Mutations in a minibinder designed against Roseovarius AsnC

The target was the regulatory protein AsnC from Roseovarius, possibly a single domain of it: MHLDDTDRRILRQYQHDPTLGPADLAELAGVTPATCARRLDRMAQAGLLRGNHAVIDWAALGYSVEVSLRITLDKTVPNAFDAFTEAARAIPEVLEIQSFLGRVDTRLSVIARDMAHYQEIYRTAILTLPHITDIEALMHVARIKTDEVLPL

The starting design was an 80-residue minibinder: GYDVEVQPTQLAPGVWRLDLHIRDEQGNERDVIVLAEIRGNVAVVTFRDRKGRRIRHELVVNEPLTLQEVMNFAAMMAPH

Predicted starting complex, target first:
Amino acid sequence: MHLDDTDRRILRQYQHDPTLGPADLAELAGVTPATCARRLDRMAQAGLLRGNHAVIDWAALGYSVEVSLRITLDKTVPNAFDAFTEAARAIPEVLEIQSFLGRVDTRLSVIARDMAHYQEIYRTAILTLPHITDIEALMHVARIKTDEVLPL
Amino acid sequence: GYDVEVQPTQLAPGVWRLDLHIRDEQGNERDVIVLAEIRGNVAVVTFRDRKGRRIRHELVVNEPLTLQEVMNFAAMMAPH
Repeated sequence: MHLDDTDRRILRQYQHDPTLGPADLAELAGVTPATCARRLDRMAQAGLLRGNHAVIDWAALGYSVEVSLRITLDKTVPNAFDAFTEAARAIPEVLEIQSFLGRVDTRLSVIARDMAHYQEIYRTAILTLPHITDIEALMHVARIKTDEVLPL
Repeated sequence: GYDVEVQPTQLAPGVWRLDLHIRDEQGNERDVIVLAEIRGNVAVVTFRDRKGRRIRHELVVNEPLTLQEVMNFAAMMAPH
């Protein structure tokens, strides 16, 4: 799919506030509502617009602990990454799994209500994941920026 | 549960060796050496776990960490 300048103006406004009504979005993007609707529909049908999701404040729900786990896996096991990620996906408190090249193979983002809850997740769910050789945990103090704004 | 005794030795300003004497519910005993580096509201805790894996925790909290708080954390995490 090829995006033109009109498409980019629409997306620039849409990504900042996807709750904008159709007329407001069109006005901000400098297009007619009909054009705006056609362009958005085309982008959605092509799979460019993958949807929206709610952003929820974890602290307001009582999650006071956030941990970044950097994990090194046993390089001698050919399917270690696949086995690890399959098991890690099943852990409800694991919100994100990332893979890397280099010394650290993967990173898990974990939330917990408090340190006692984190210790329980660590003992029962993290340490039981297959093929771990090294764990480096960093507890997050604050988030500086977490939005997903494309440079359009 | 584990029954854990912790003996701290200061190696340098803000740097501690914690000797953990761990007894599990079956009566098995294990000694673990934990390195703790404490600077204001940050602590780094490093040890080998029961399976010999290298474990490092970096704690960043809202208030200055005390040695006792870091010792409690080590006793919580290191036995596993």

The site comprised a target strand, T133 to V141, and an adjacent helical surface bearing M115, Y118, Q119, Y122 and R123. The binder's fifth strand paired with the target strand through the backbones of R54, R56 and E58, while its helix (F73, M76, M77) and terminal H80 lay against the helical surface. All structures and effects on binding described here were predicted by computation rather than measured. Each candidate was made from, and compared with, the best design so far, called the template.

(1) H57R/M76I scored far below the template and was discarded. On the binder strand, H57 had rested against target Y122 and A137, while M76 in the helix had touched target Q119. The candidate could not be placed reliably on the target. A charge among largely nonpolar neighbours or a β-branched residue in the helix might each have been responsible.

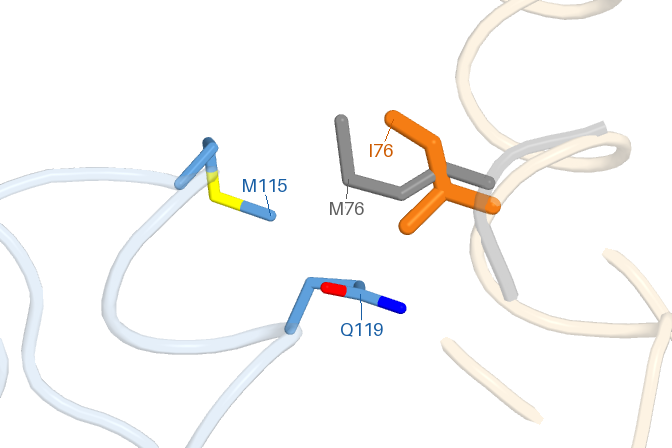
M76I near target M115 and Q119, with the candidate laid onto the template's pose, the old side chain gray, the new one orange and target residues blue. Each close-up shows one of several predicted models, with close polar atoms joined by dashes; the text counts only contacts that most of the models share.

(2) V60I left predicted binding about the same and was not retained. Valine at this strand position had contacted target V141, and isoleucine reached target L138 as well. The extra nonpolar contact brought no evident advantage.

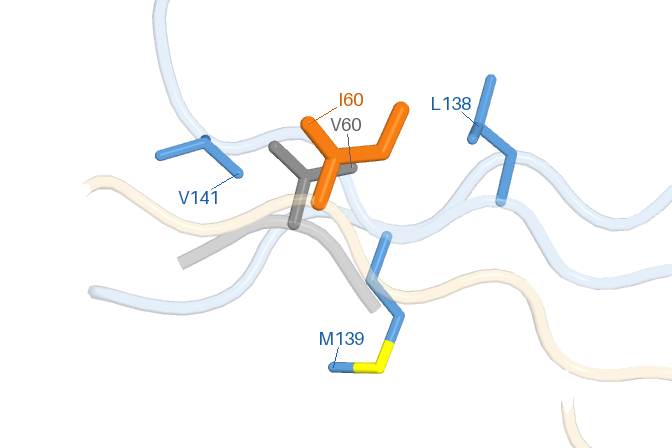
V60I beside target L138, M139 and V141.

(3) R53Q/E58W was predicted to be severely damaging and was dropped. Binder R53 had lain against target L127, I132 and T133 and hydrogen-bonded to the L127 backbone. Further along the strand, E58 had paired with target A137 and M139 and touched L138. No dependable complex emerged, and the effect of shortening one side chain could not be separated from that of enlarging the other.

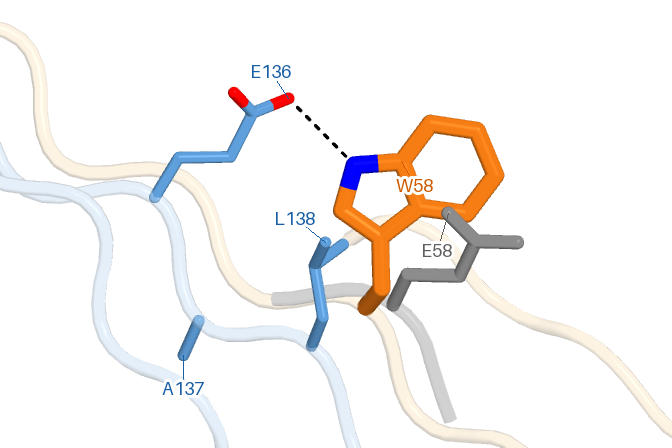
E58W with target E136, A137 and L138.

(4) With R56H/F73M, the candidate came out far behind in the prediction, and the template stood. Binder R56 had formed backbone hydrogen bonds with target I135 and A137 and lain against E136, while F73 in the helix had met target M115. The new binding geometry was uncertain. Losing either a positive charge beside a glutamate or a rigid ring beside a methionine could have contributed.

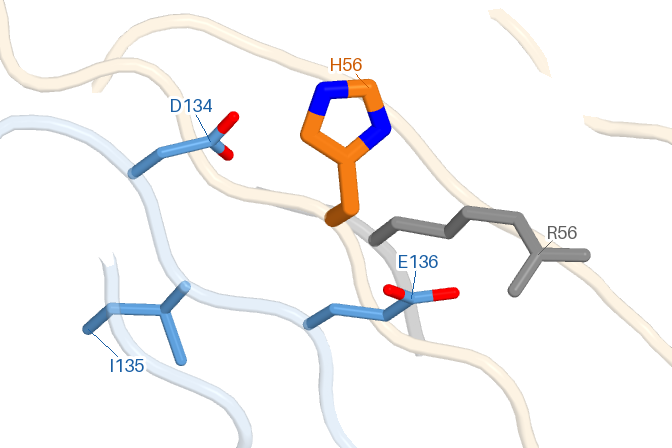
R56H opposite target D134, I135 and E136.

(5) R53N/I55V was predicted to diminish binding greatly and was not kept. Both mutations shortened strand side chains: R53 had reached target L127, I132 and T133, and I55 had sat against target I135. Reduced packing at this end of the strand was a plausible cause, but the candidate had no reliable placement and neither mutation was isolated.

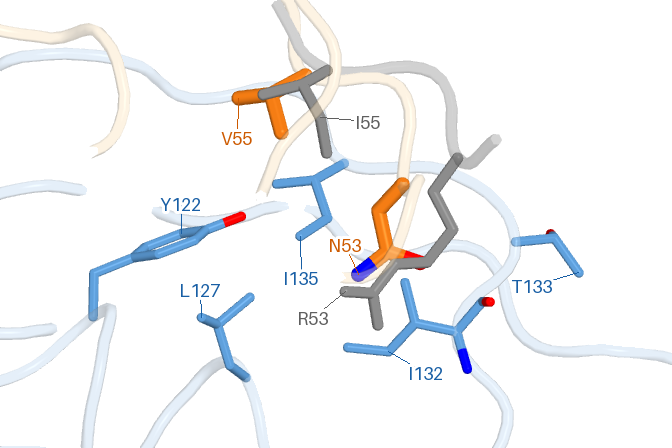
R53N/I55V among target Y122, L127, I132, T133 and I135.

(6) M77L was predicted to boost binding, and this candidate became the template. Methionine in the binder helix had touched target Y118, Q119 and Y122. Leucine kept only Y122, but binder H57 gained a hydrogen bond to target Y118. The shorter, less flexible leucine, which suits a helix well, may have left room for that bond to form.

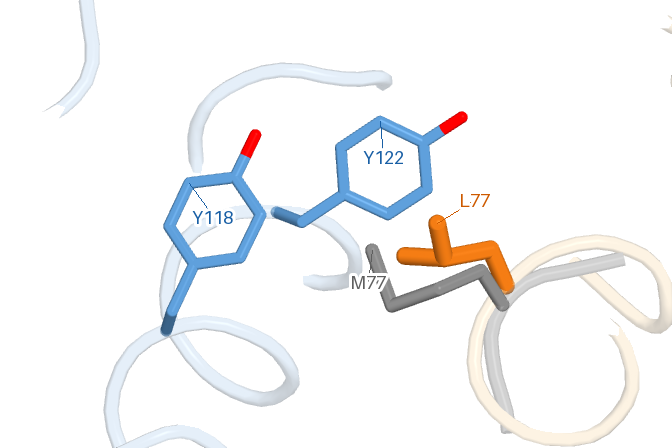
M77L near target Y118 and Y122, with the old binder laid onto the new pose.

(7) T46R scored level with the template and was not adopted. The position lay on the binder's fourth strand, where neither threonine nor arginine made a persistent contact with the target. This was consistent with the added charge having little effect.

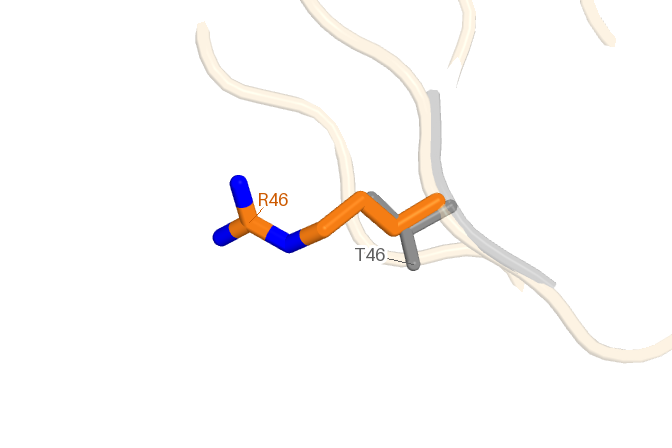
T46R, with no target residue close enough to be drawn.

(8) The H57F candidate scored far below the template and was set aside. Binder H57 had hydrogen-bonded to target Y118 and contacted Y122 and A137. Phenylalanine preserved an aromatic ring but had no polar side-chain atom, and the complex could no longer be modelled with confidence. This suggested that the bond to target Y118 mattered.

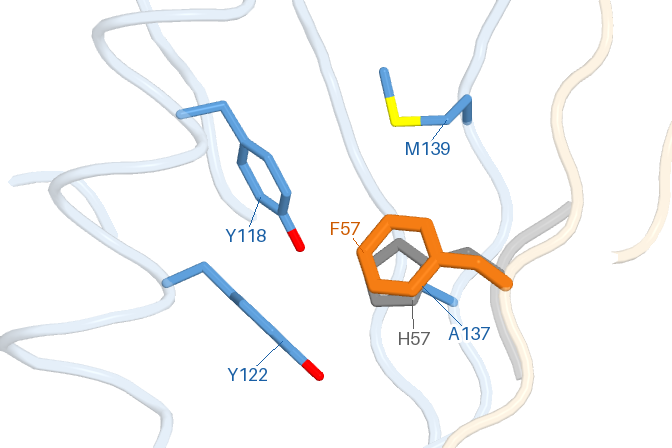
H57F among target Y118, Y122, A137 and M139.

(9) F73V was predicted to be highly damaging, so F73 stayed. Its ring had extended from the binder helix to target M115 and M139, bridging the helical and strand portions of the site. No convincing arrangement was found with valine, which was probably too short to span those methionines and is also less suited to a helix.

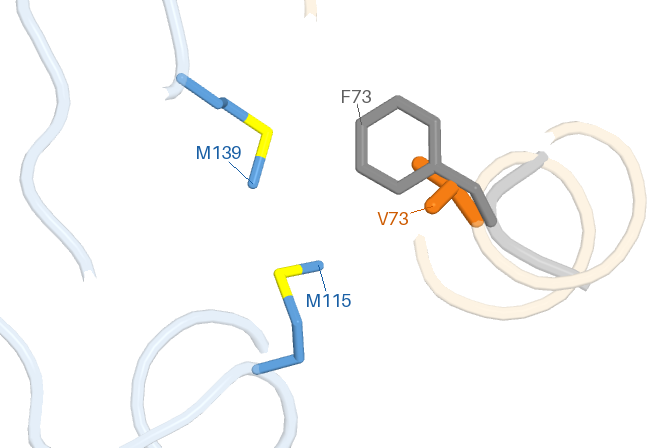
F73V beside target M115 and M139.

(10) H57Y/M71I came out far behind in the prediction, and the pair was dropped. Y57 kept the hydrogen bond to target Y118 and the contacts with Y122 and A137, adding packing against Y118 and M139. Binder L77 also reached target Y118, while binder R54 lost its backbone bond to target T133. Helix position 71 had no lasting target contact with either side chain. These changes did not readily explain so large a decline or show which mutation caused it.

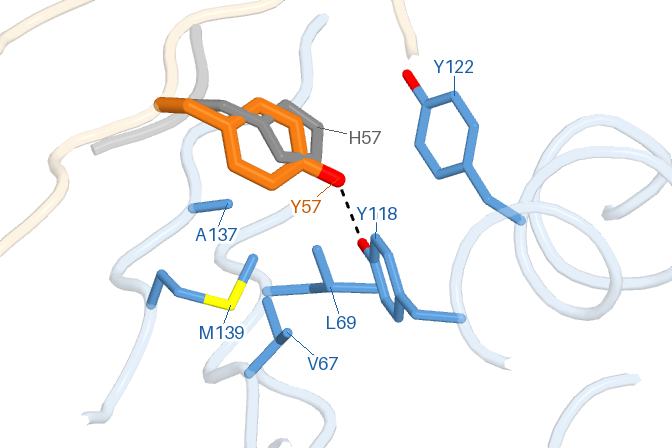
H57Y among target V67, L69, Y118, Y122, A137 and M139.

(11) P64Q/H80Y scored above the template and replaced it. Binder loop position 64 did not steadily engage the target before or after. At the binder's terminus, tyrosine gave up the histidine's hydrogen bond to target Q119 but stayed against R123, and binder V60 picked up contact with target V141. A broader ring against arginine or a loop freed of proline could have helped, but the gain could be credited only to the pair.

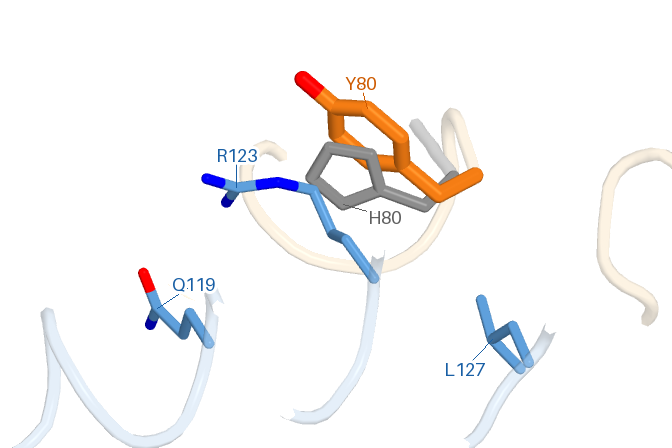
H80Y near target Q119, R123 and L127.

(12) H57F, made on the updated template, was predicted to diminish binding sharply and was rejected. Phenylalanine kept the contacts with target Y118 and A137 and added target V67 and M139, but lost the hydrogen bond to Y118. Binder L77 reached target Q119, and binder E58 now bonded to the target M139 backbone through its own backbone. Wider nonpolar packing apparently could not replace the polar interaction at position 57.

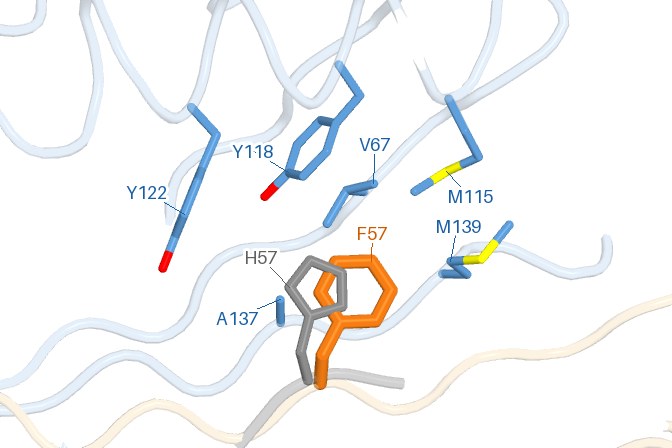
H57F surrounded by target V67, M115, Y118, Y122, A137 and M139.

(13) For E58W the prediction was strongly damaging, and glutamate was retained. Tryptophan preserved the backbone pairing with target A137 and the contact with L138, but lost the hydrogen bond to the M139 backbone. It instead touched and hydrogen-bonded to target E136, while the backbone of binder M76 bonded to target Q119. The bulky ring may have loosened the strand near target M139, at a cost the new contacts did not repay.

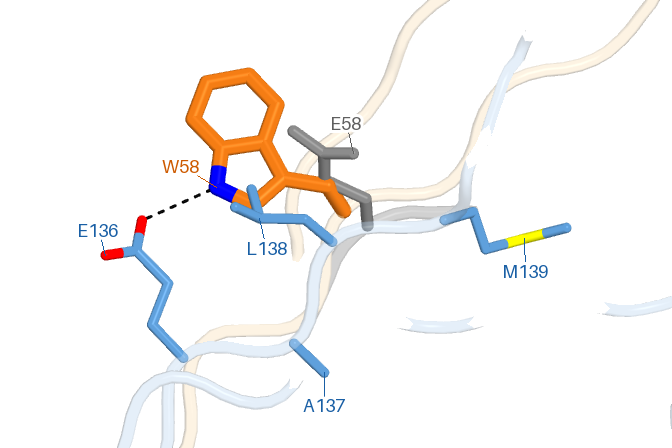
E58W opposite target E136, A137, L138 and M139.

(14) H57L scored far below the template and was not carried forward. Leucine kept target A137 but lost both packing and hydrogen bonding with Y118. Elsewhere, binder R53 parted from target L127, binder M76 gained contacts with target M115 and Q119, and binder E58 shifted to backbone pairing with target M139. As with phenylalanine, a purely hydrophobic side chain seemed insufficient at this strand position.

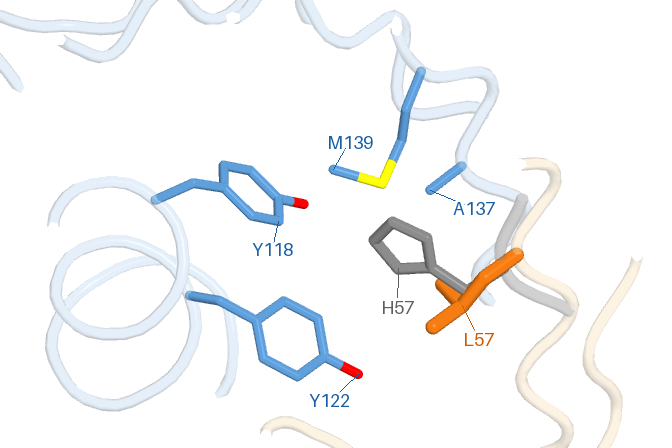
H57L with target Y118, Y122, A137 and M139.

(15) V60I, made on the current template, was predicted to be tolerated without benefit, and valine remained. Valine had touched target M139 and V141, whereas isoleucine touched only M139. Together with candidate 2, this suggested that either β-branched side chain served at this end of the binder strand.

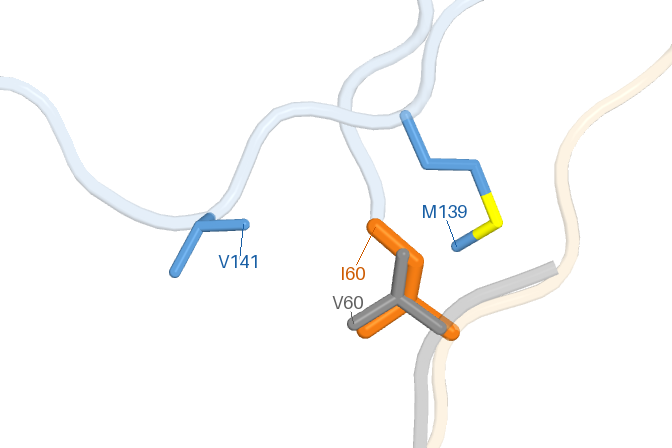
V60I beside target M139 and V141.

(16) Y80F came out even in the prediction, leaving the template unchanged. Phenylalanine lay against target R123 as tyrosine had, although binder V60 lost contact with target V141. The hydroxyl of the terminal tyrosine therefore appeared dispensable, with the ring supplying the useful contact.

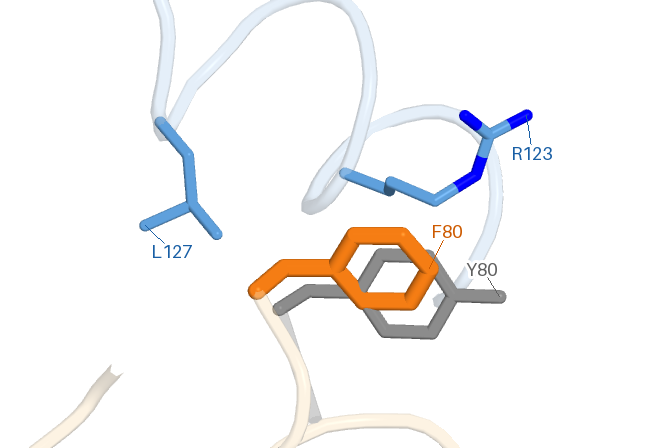
Y80F near target R123 and L127.

(17) H57Y, as a single mutation, was predicted to be advantageous and entered the template. Tyrosine kept the hydrogen bond to target Y118 and extended the packing from Y118 and A137 to Y122 and M139. Binder E58 and V60 gained backbone bonds with target M139, and binder L59 settled against it. At the strand's other end, R53 lost target L127, and R54 lost its bond to target T133 and its contact with D134. Tyrosine probably helped by combining a larger ring with a polar group. Candidate 10 had carried M71I and lacked P64Q/H80Y, so either difference could account for the opposite outcome.

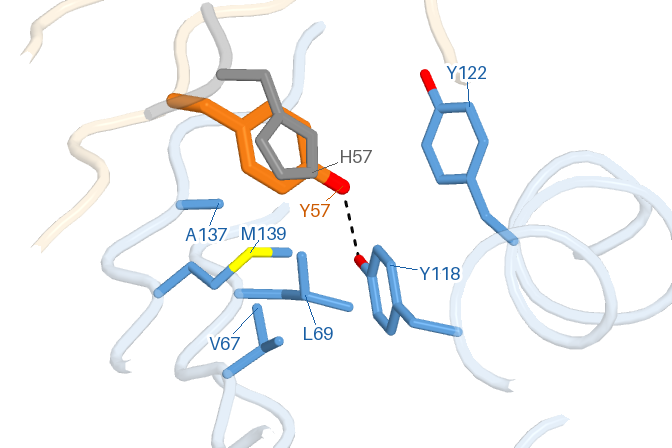
H57Y among target V67, L69, Y118, Y122, A137 and M139.

(18) Y80N put the candidate far behind in the prediction, and tyrosine was kept. The terminal ring had rested on target Q119 and R123, whereas asparagine yielded no trustworthy model of the complex. Since histidine, tyrosine and phenylalanine had all been accommodated here, the missing aromatic surface against the arginine was a likely cause.

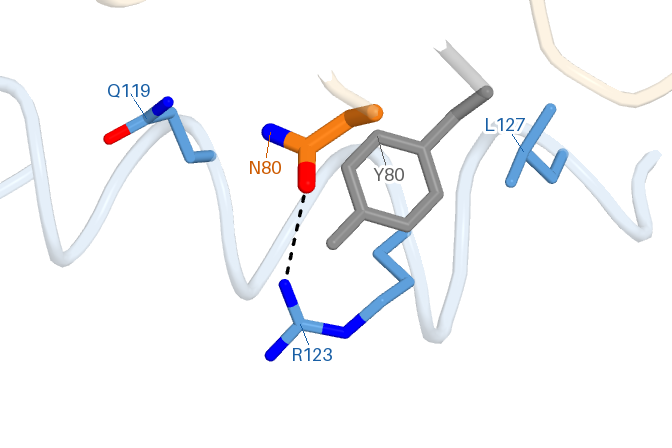
Y80N near target Q119, R123 and L127.

(19) N62E made no appreciable difference to predicted binding and was not adopted. In this binder loop, asparagine had touched target R143, while glutamate touched A142 instead, and binder E63 formed a salt bridge with target K145. Such peripheral charge pairs often yield little, because water competes for both partners.

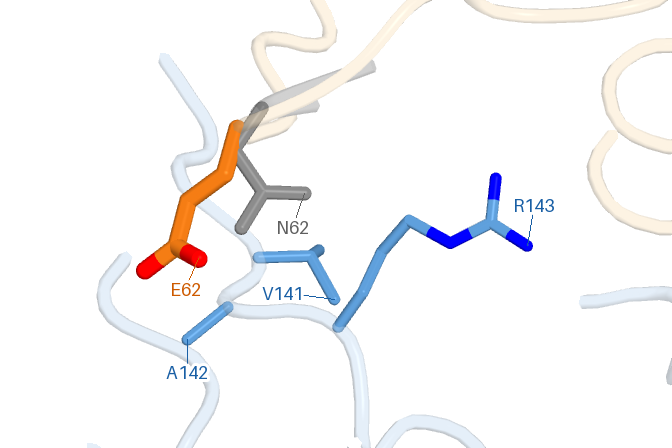
N62E beside target V141, A142 and R143.

The best design was candidate 17, which carried H57Y/P64Q/M77L/H80Y. It scored far above the starting design, and its interface was predicted with confidence.

Its sequence was: GYDVEVQPTQLAPGVWRLDLHIRDEQGNERDVIVLAEIRGNVAVVTFRDRKGRRIRYELVVNEQLTLQEVMNFAAMLAPY

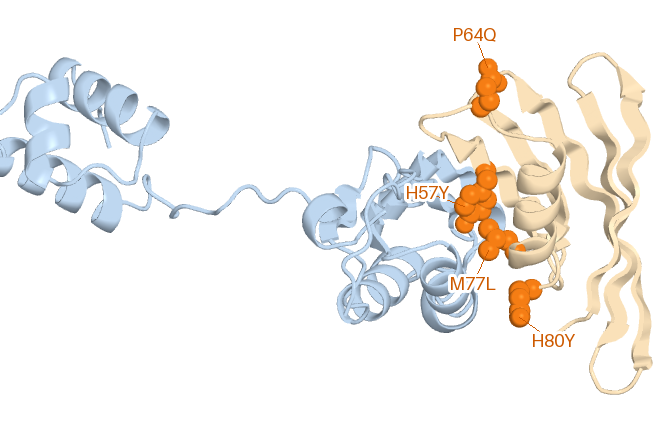
The whole final complex, with the target pale blue, the binder pale orange and the side chains that differ from the start as orange spheres.

The predictions favored a binder strand paired with target I135, A137, M139 and V141 through the backbones of R54, R56, E58 and V60. Nonpolar I55 and L59 covered target I135 and M139, and binder R54 formed a salt bridge with target E136. Position 57 did best with a ring able to hydrogen-bond to target Y118: tyrosine surpassed histidine in the final background, while phenylalanine and leucine were strongly disfavored. Glutamate was much preferred to tryptophan at 58, and either valine or isoleucine suited 60.

Against the helical surface, the predictions favored a large hydrophobic ring at binder position 73 to reach target M115 and M139, leucine over methionine at 77 beside target Y122, and an aromatic residue at 80 against target R123. They argued against the smaller valine at 73 or asparagine at 80. The pairs H57R/M76I, R53Q/E58W, R56H/F73M, R53N/I55V and H57Y/M71I were also disfavored, although the mutations at 53, 55, 56, 71 and 76 were never tested alone. Added charge at binder position 46 or 62 offered no predicted gain.